A glutamate on one helix of the target, a TipAS antibiotic-recognition domain-containing protein from Gluconobacter, lay where arginines and small nonpolar residues of a 91-residue minibinder converged. All structures and binding outcomes described here were computed, and none was measured.

Target sequence: MTPTSMKDVLNQYFTSDEQQRWQSMANSHFPLENRTEYAEQWETLIGQCEDALRRNVSPASDEAAALLANWKILQKPLQDATGPELWGKANRMYLERGNWETSERKLPFSPDVQAFIIAAARHQAVTP

Starting binder sequence: SDPRFRRLRRLAERVVRAPSRRERRRALRAYFAYAQRVYEEVKAAGDPALKRAYRDANDRLYDYFLAHGSVAFRVLFPTFGGSPFDYYDLD

Modelled complex:
């Protein structure tokens, strides 16, 4: 069944209790002023990744490694606050975006940005 | 629909239409300030029908921001599960 709202998507990956727990943990770690700033930091980083893609930057490059490092820095507070189980579910939902993403319900980063970051991460994992 | 939820929507539209990060932050502060008041009124009323309407209104705002919001707010809502003042503890 095709989801009709983002709430329907969230219900496919998270129980009601898990959604409340995620929101409670995220809210406790990110007071209001910090959330807006955090979101804008992501906006800046995603724009830099988009710029790198427009310039045909290789995921194997030093520039891609720096972008990946910044991506890890930004995700770390949320990843730590939610823990591996909830974070793993969020990762699965994002990887399966083809099942639910529409023009009226979009992740903040394109599939090309996502693939670029994943490729950069895979490169670092096999390069000592 | 409840006039408070209509006002929240109009404030959300100002956030989406803001021409700069500075004006967006100002609009967002106004949105959150009013959202906090609406939350407190819904909680104080203790009316299950109003609580359901409030959650439905917030779900519609979430979808609105995902459809029309800037990259920053499309990060904000999927990452945090809603507005910073979207208090699911009403249940």
């Amino acid at each position: 069944m095709t989801p009709t709202s983002m709430k329907d998507v969230l219900n496919q990956y998270f129980t009601s209790d898990e959604q409340q727990r995620w929101q409670s943990m995220a809210n406790s770690h990110f007071p209001l002023e910090n959330r807006t700033e955090y979101a804008e930091q992501w906006e800046t980083l995603i724009g830099q990744c988009e710029d790198a893609l427009r310039r045909n930057v290789s995921p194997a490059s030093d520039e891609a490694a720096a972008l990946l490092a910044n991506w890890k820095i930004l995700q770390k507070p949320l990843q730590d606050a939610t823990g591996p189980e909830l974070w793993g579910k969020a990762n699965r939902m994002y990887l399966e975006r083809g099942n639910w993403e529409t023009s009226e319900r979009k992740l903040p980063f394109s599939p090309d940005v996502q693939a670029f970051i994943i490729a950069a991460a895979r490169h670092q994992a096999v390069t000592p | 629909s409840d006039p408070r939820f209509r006002r929240l929507r109009r404030l959300a539209e100002r956030v989406v239409r803001a021409p700069s990060r500075r004006e967006r932050r100002r609009a967002l502060r106004a949105y959150f300030a009013y959202a906090q008041r609406v939350y407190e009124e819904v909680k104080a009323a203790g009316d299950p029908a109003l609580k359901r309407a409030y959650r439905d209104a917030n779900d519609r705002l979430y979808d609105y921001f995902l459809a029309h919001g800037s990259v920053a707010f499309r990060v904000l809502f999927p990452t945090f599960g809603g507005s910073p003042f979207d208090y699911y503890d009403l249940d």

That glutamate, E43, and its neighbor E40 formed salt bridges with the binder's second helix. The binder's third helix lay near target M6, and its fourth ran across target A39, W42 and P108. Each design was built on the best so far, the incumbent, and compared with it.

The first design combined R25L and F80M. Binder R25 had formed a salt bridge with target E40, and F80 had nestled among target A26, F30, R35 and Y38. Predicted affinity decreased sharply, and no reliable complex emerged. Losing the charge pair, the aromatic ring or both may have been responsible.

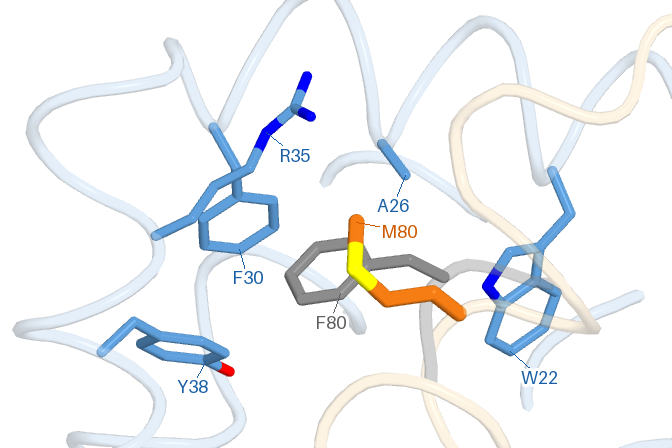
F80M is shown with target W22, A26, F30, R35 and Y38, with the old side chain gray, the new one orange and target residues blue. The close-ups each come from a single predicted structure, whose polar contacts are dashed; the text counts only contacts that most of the models share.

The next design paired F80A, at the same ring, with G81D, at a loop glycine that had grazed target Q23. It was predicted to weaken binding greatly and could not be placed with confidence. Alanine would leave the ring's space largely empty, although aspartate could also have restricted a backbone that needed glycine's flexibility.

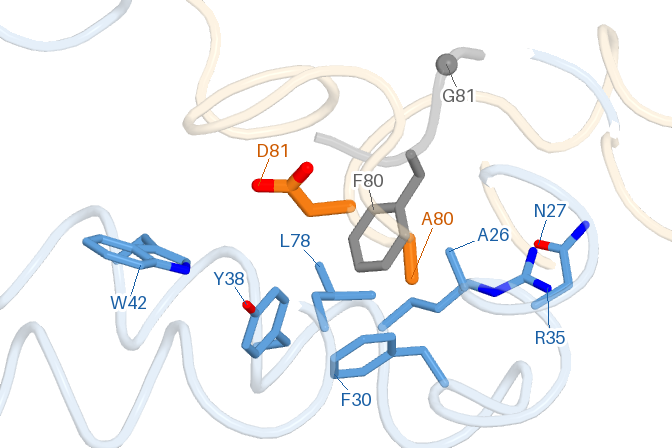
F80A and G81D are shown with target A26, F30, R35 and Y38.

R74K and F85P replaced an arginine resting against target P108 and a loop phenylalanine with no consistent partner. Predicted binding was greatly reduced, without a dependable pose. Lysine kept the charge but lacked arginine's flat guanidinium group, and proline may have distorted the loop. The starting design remained the incumbent.

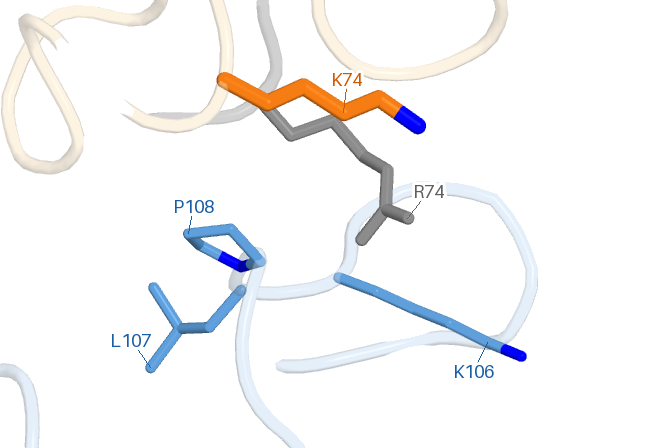
R74K is shown with target K106, L107 and P108.

F32Y and P78L altered a ring touching target L32 and a fourth-helix proline that only brushed target Y94. Predicted affinity increased, and both substitutions were carried forward. Binder Y32 kept the existing contact, while binder L78 settled against target L107 and P108. Elsewhere, the backbone of binder F80 gained a hydrogen bond to target Q23. Leucine plausibly added nonpolar surface and regularized the helix, though its effect was not isolated.

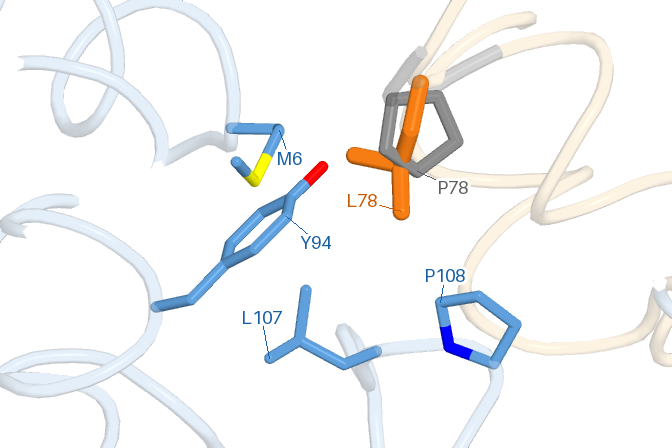
P78L is shown with target M6, Y94, L107 and P108.

In the binder's loop, F85G and D86N replaced residues that now skimmed target Q23 and, for D86, also Q20. The pair was predicted to boost binding and entered the incumbent. The G85 backbone hydrogen-bonded to target Q23, and N86 lay against the same glutamine. Binder L66 gained a backbone hydrogen bond with target K106, and binder Y87 a hydrogen bond to target K7. A more flexible, less charged loop may have approached the target more easily.

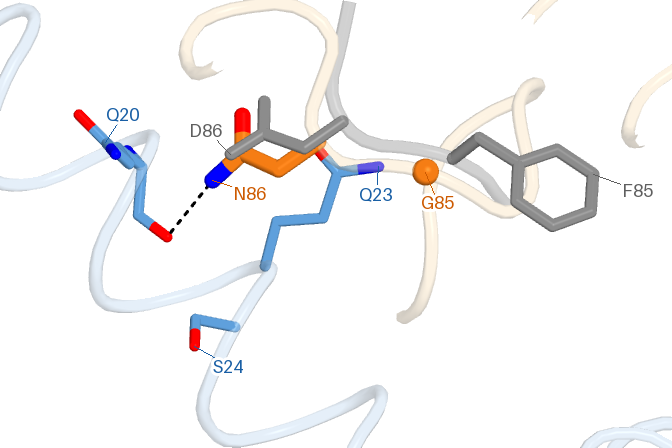
F85G and D86N are shown with target Q20, Q23 and S24.

L76P and L78P changed two fourth-helix leucines, the first touching target R35 and A39, the second target L107 and P108. Predicted affinity fell steeply, and the binding mode was unresolved. Proline lacks a backbone amide hydrogen, so two close together probably disrupted this helix.

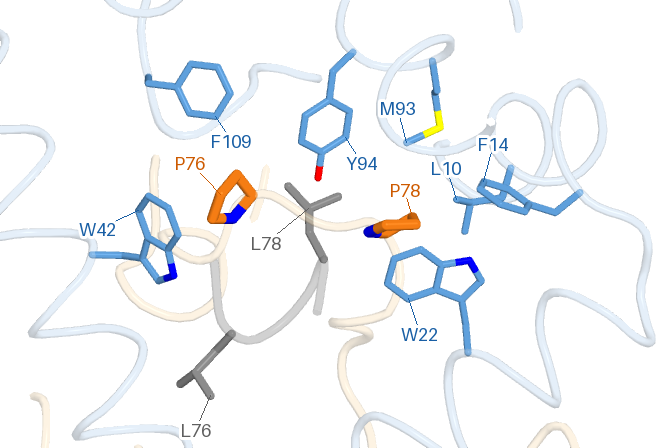
L76P and L78P are shown with target W22, W42, M93 and Y94.

Y62M and N86L replaced a tyrosine lying against target M6 and L10 and the asparagine beside target Q23. Predicted binding was essentially unchanged, and neither was kept. Binder M62 retained only the M6 contact, L86 glanced off target N27, and binder Y87 lost its bond to target K7. These contacts were apparently dispensable here, unless opposing effects cancelled.

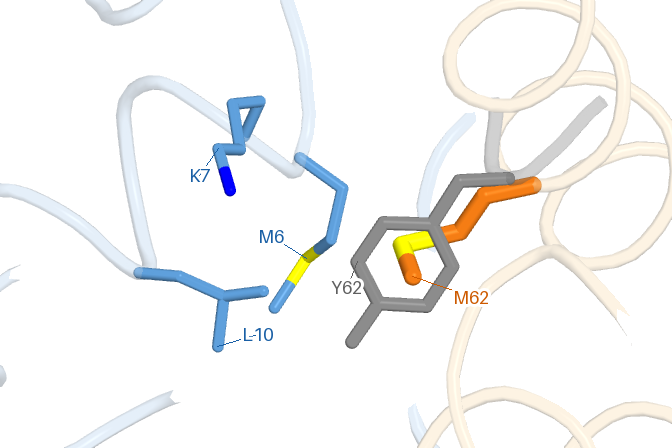
Y62M is shown with target M6, K7 and L10.

E41R reversed a charge with no regular target partner, while D89E lengthened a loop residue hydrogen-bonded to target Q20. Predicted affinity stayed about the same, and the incumbent stood. Binder R41 found no partner either, and E89 made only passing contact with Q20, suggesting that the original bond contributed little.

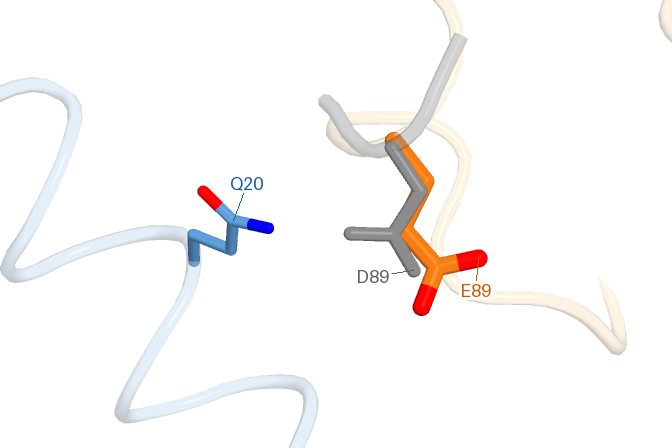
D89E is shown with target Q20.

D63Y and T79Y introduced two large rings. Binder D63 had touched target S5 and hydrogen-bonded to the M6 backbone, while T79 had touched target L78 and bonded through its backbone to target W22. The design was predicted to diminish binding substantially. Binder Y63 hydrogen-bonded to target S5 instead, and Y79 added contact with target W42, but hydrogen bonds to target K7, Q19 and K106 disappeared elsewhere. The extra bulk may have shifted the binder out of register.

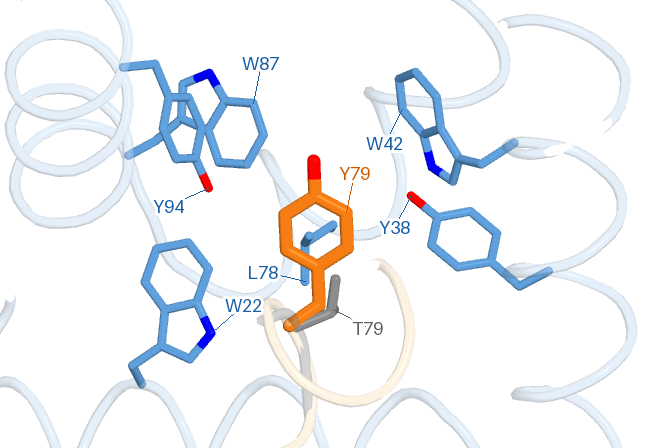
T79Y is shown with target W22, Y38, W42 and L78.

Y62M, at the tyrosine beside target M6 and L10, was then combined with Y88A. Binder Y88 had hydrogen-bonded to target K7 and Q19 and rested against Q19 and Q20. Predicted binding was greatly improved, and this design became the incumbent. M62 again touched only target M6, and A88 scarcely reached Q20. However, binder N86 now met target S24 and hydrogen-bonded to N27, and the binder Y87 backbone bonded to target Q23 as its bond to K7 vanished. Removing the ring at 88 probably let the loop reseat. The earlier neutral result with Y62M pointed toward Y88A, although N86L could have masked a benefit there.

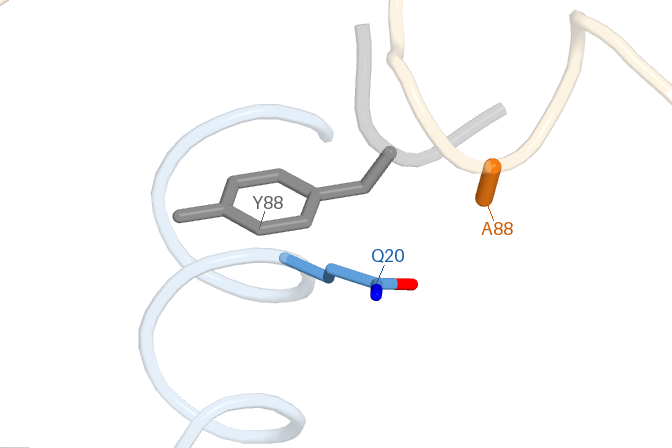
Y88A is shown with target Q20, with the old binder laid onto the new pose.

R21I and R74I exchanged two arginines for isoleucine. Binder R21 had contacted target E40, formed a salt bridge with E43 and hydrogen-bonded to T44. R74, though close to the like charge of target K106, had bonded to the L107 backbone and touched P108. A large decrease in affinity was predicted, and no credible arrangement was found. Isoleucine could supply none of those polar interactions, a likely cause.

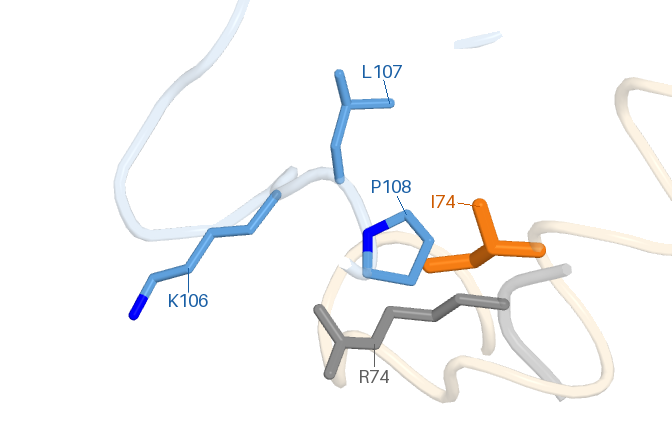
R74I is shown with target K106, L107 and P108.

V71P and Y87K replaced a valine amid target E43, I46 and P108 and the tyrosine that lay against target Q23 and bonded to it through the backbone. This design was predicted to weaken binding. Binder P71 lost I46, and K87 kept only a marginal contact with Q23. Binder S70 gained a hydrogen bond to target E43, but R74 and N86 lost theirs. Either a perturbed helix or a loosened loop could account for the result.

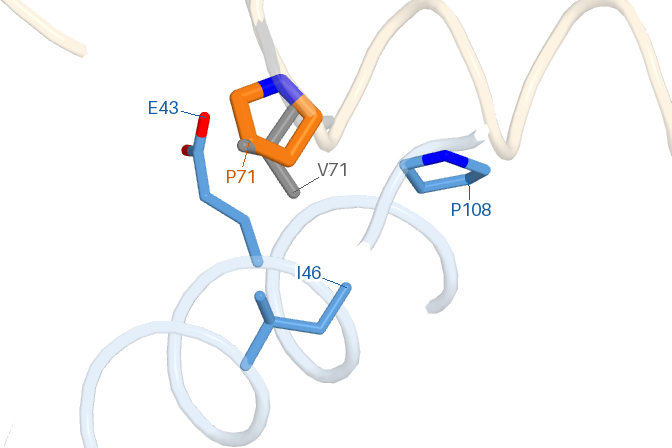
V71P is shown with target E43, I46 and P108.

R74K was next paired with P84I, changing the arginine beside target L107 and P108 and a loop proline touching target L32. Predicted affinity decreased markedly. Both new residues kept their nonpolar contacts, but K74 did not bond to the L107 backbone, and the binder loop lost its N86 contacts and the Y87 backbone bond. Every replacement of R74 had accompanied a large predicted loss, suggesting a need for arginine's shape, though none was tested alone.

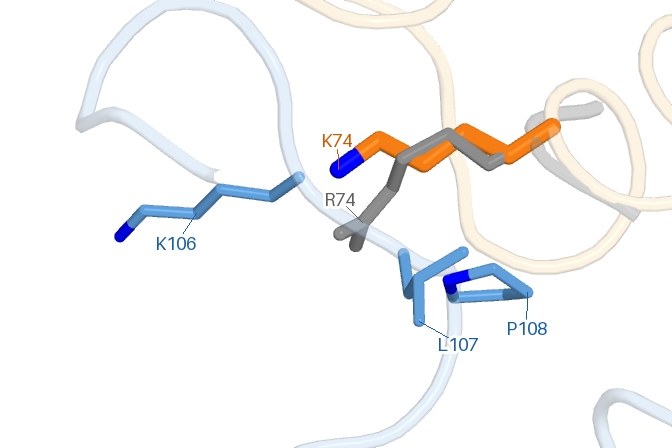
R74K is shown with target K106, L107 and P108.

L78P and N86D restored two starting residues in place of the leucine against target L107 and P108 and the asparagine engaging target S24 and N27. Predicted binding was severely reduced, leaving no trustworthy pose. The starting design had accommodated both residues, so the remodelled interface may have come to depend on the leucine, the neutral amide or both.

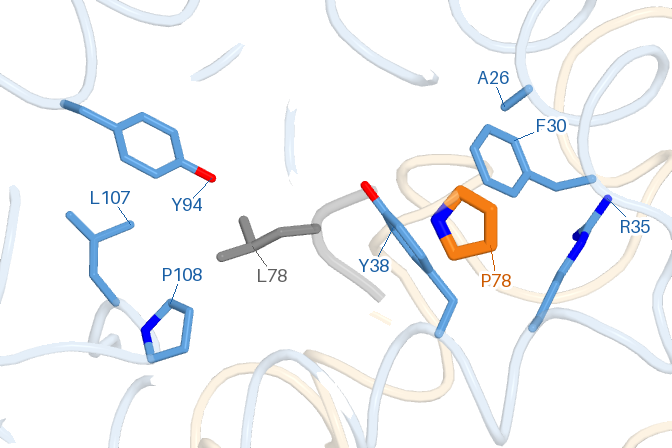
L78P is shown with target Y94, L107 and P108, with the variant laid onto the earlier design's pose.

L76V shortened a leucine touching target A39, and F80Y added a hydroxyl to the ring among target A26, F30, R35 and Y38. Together they were predicted to diminish binding strongly. Binder V76 hardly reached A39. Y80 hydrogen-bonded to target R35 and the F30 backbone but left Y38, and binder A72 lost its backbone bond to target E43. The hydroxyl may have drawn the ring out of position, and valine may have suited the helix poorly.

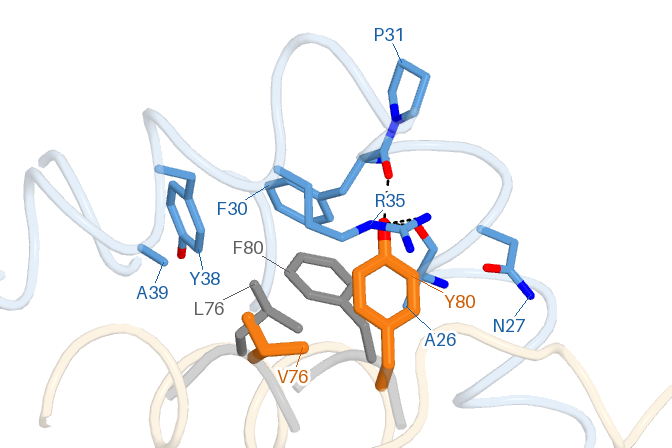
L76V and F80Y are shown with target A26, F30, R35, Y38 and A39.

L66E and A72K placed charges at two nonpolar positions. Binder L66 had touched target M6 and R105 and shared a backbone hydrogen bond with K106. A72 had sat against target A39, E40 and E43, its backbone bonded to E43. Predicted affinity dropped sharply, and the complex could not be modelled reliably. Despite opposite charges nearby, glutamate probably suited M6 poorly, and lysine may have been too large for the alanine's space.

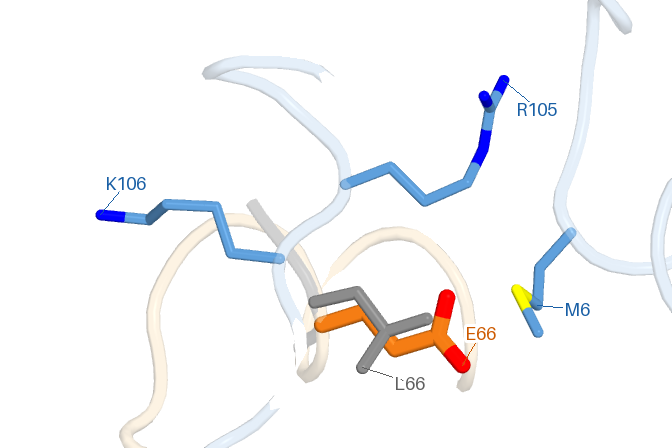
L66E is shown with target M6, R105 and K106, with the variant laid onto the earlier design's pose.

L66N and N86M changed that same leucine and the asparagine engaging target S24 and N27. Predicted binding was greatly reduced. Binder N66 retained target R105 but lost M6 and the K106 bond, while M86 merely brushed target Q23. Binder A67 also parted from target E104, and V71 from P108. Both polar replacements of L66 were consistent with a need for nonpolar contact there, although N86M may have contributed.

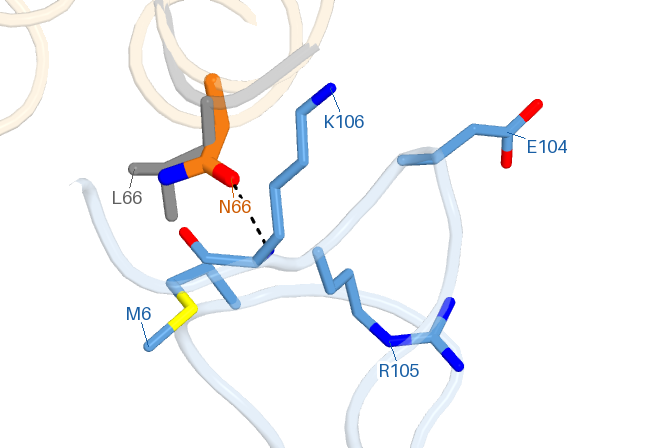
L66N is shown with target M6, E104, R105 and K106.

The best design overall was the one that introduced Y62M and Y88A, and it also carried F32Y, P78L, F85G and D86N. Its modelled interface was confident, and its predicted binding was greatly improved over the start.

Final binder sequence: SDPRFRRLRRLAERVVRAPSRRERRRALRAYYAYAQRVYEEVKAAGDPALKRAYRDANDRLMDYFLAHGSVAFRVLFLTFGGSPGNYADLD

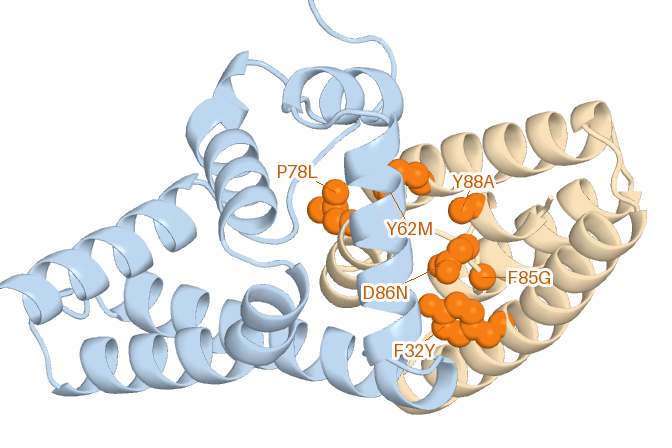
The whole final complex is shown with the target pale blue, the binder pale orange and side chains that differ from the start as orange spheres.

Because substitutions came in pairs, preferences at single positions remained inferences. The predictions favored binder arginines at 21, 24 and 25 facing target E40 and E43, and R74 beside the target L107 backbone. They favored nonpolar binder side chains across the middle of the site: L66 against target M6, compact V71, A72 and V75 along the helix bearing target A39 to I46, L76 against A39, L78 against L107 and P108, and F80 among A26, F30, R35 and Y38. In the binder's loop, they favored small residues at 85 and 88, with N86 and the Y87 backbone hydrogen-bonding to target N27 and Q23. They disfavored prolines in the fourth helix, polar residues at 66, added bulk at 63, 72 or 79, and even conservative replacements of R74 or F80.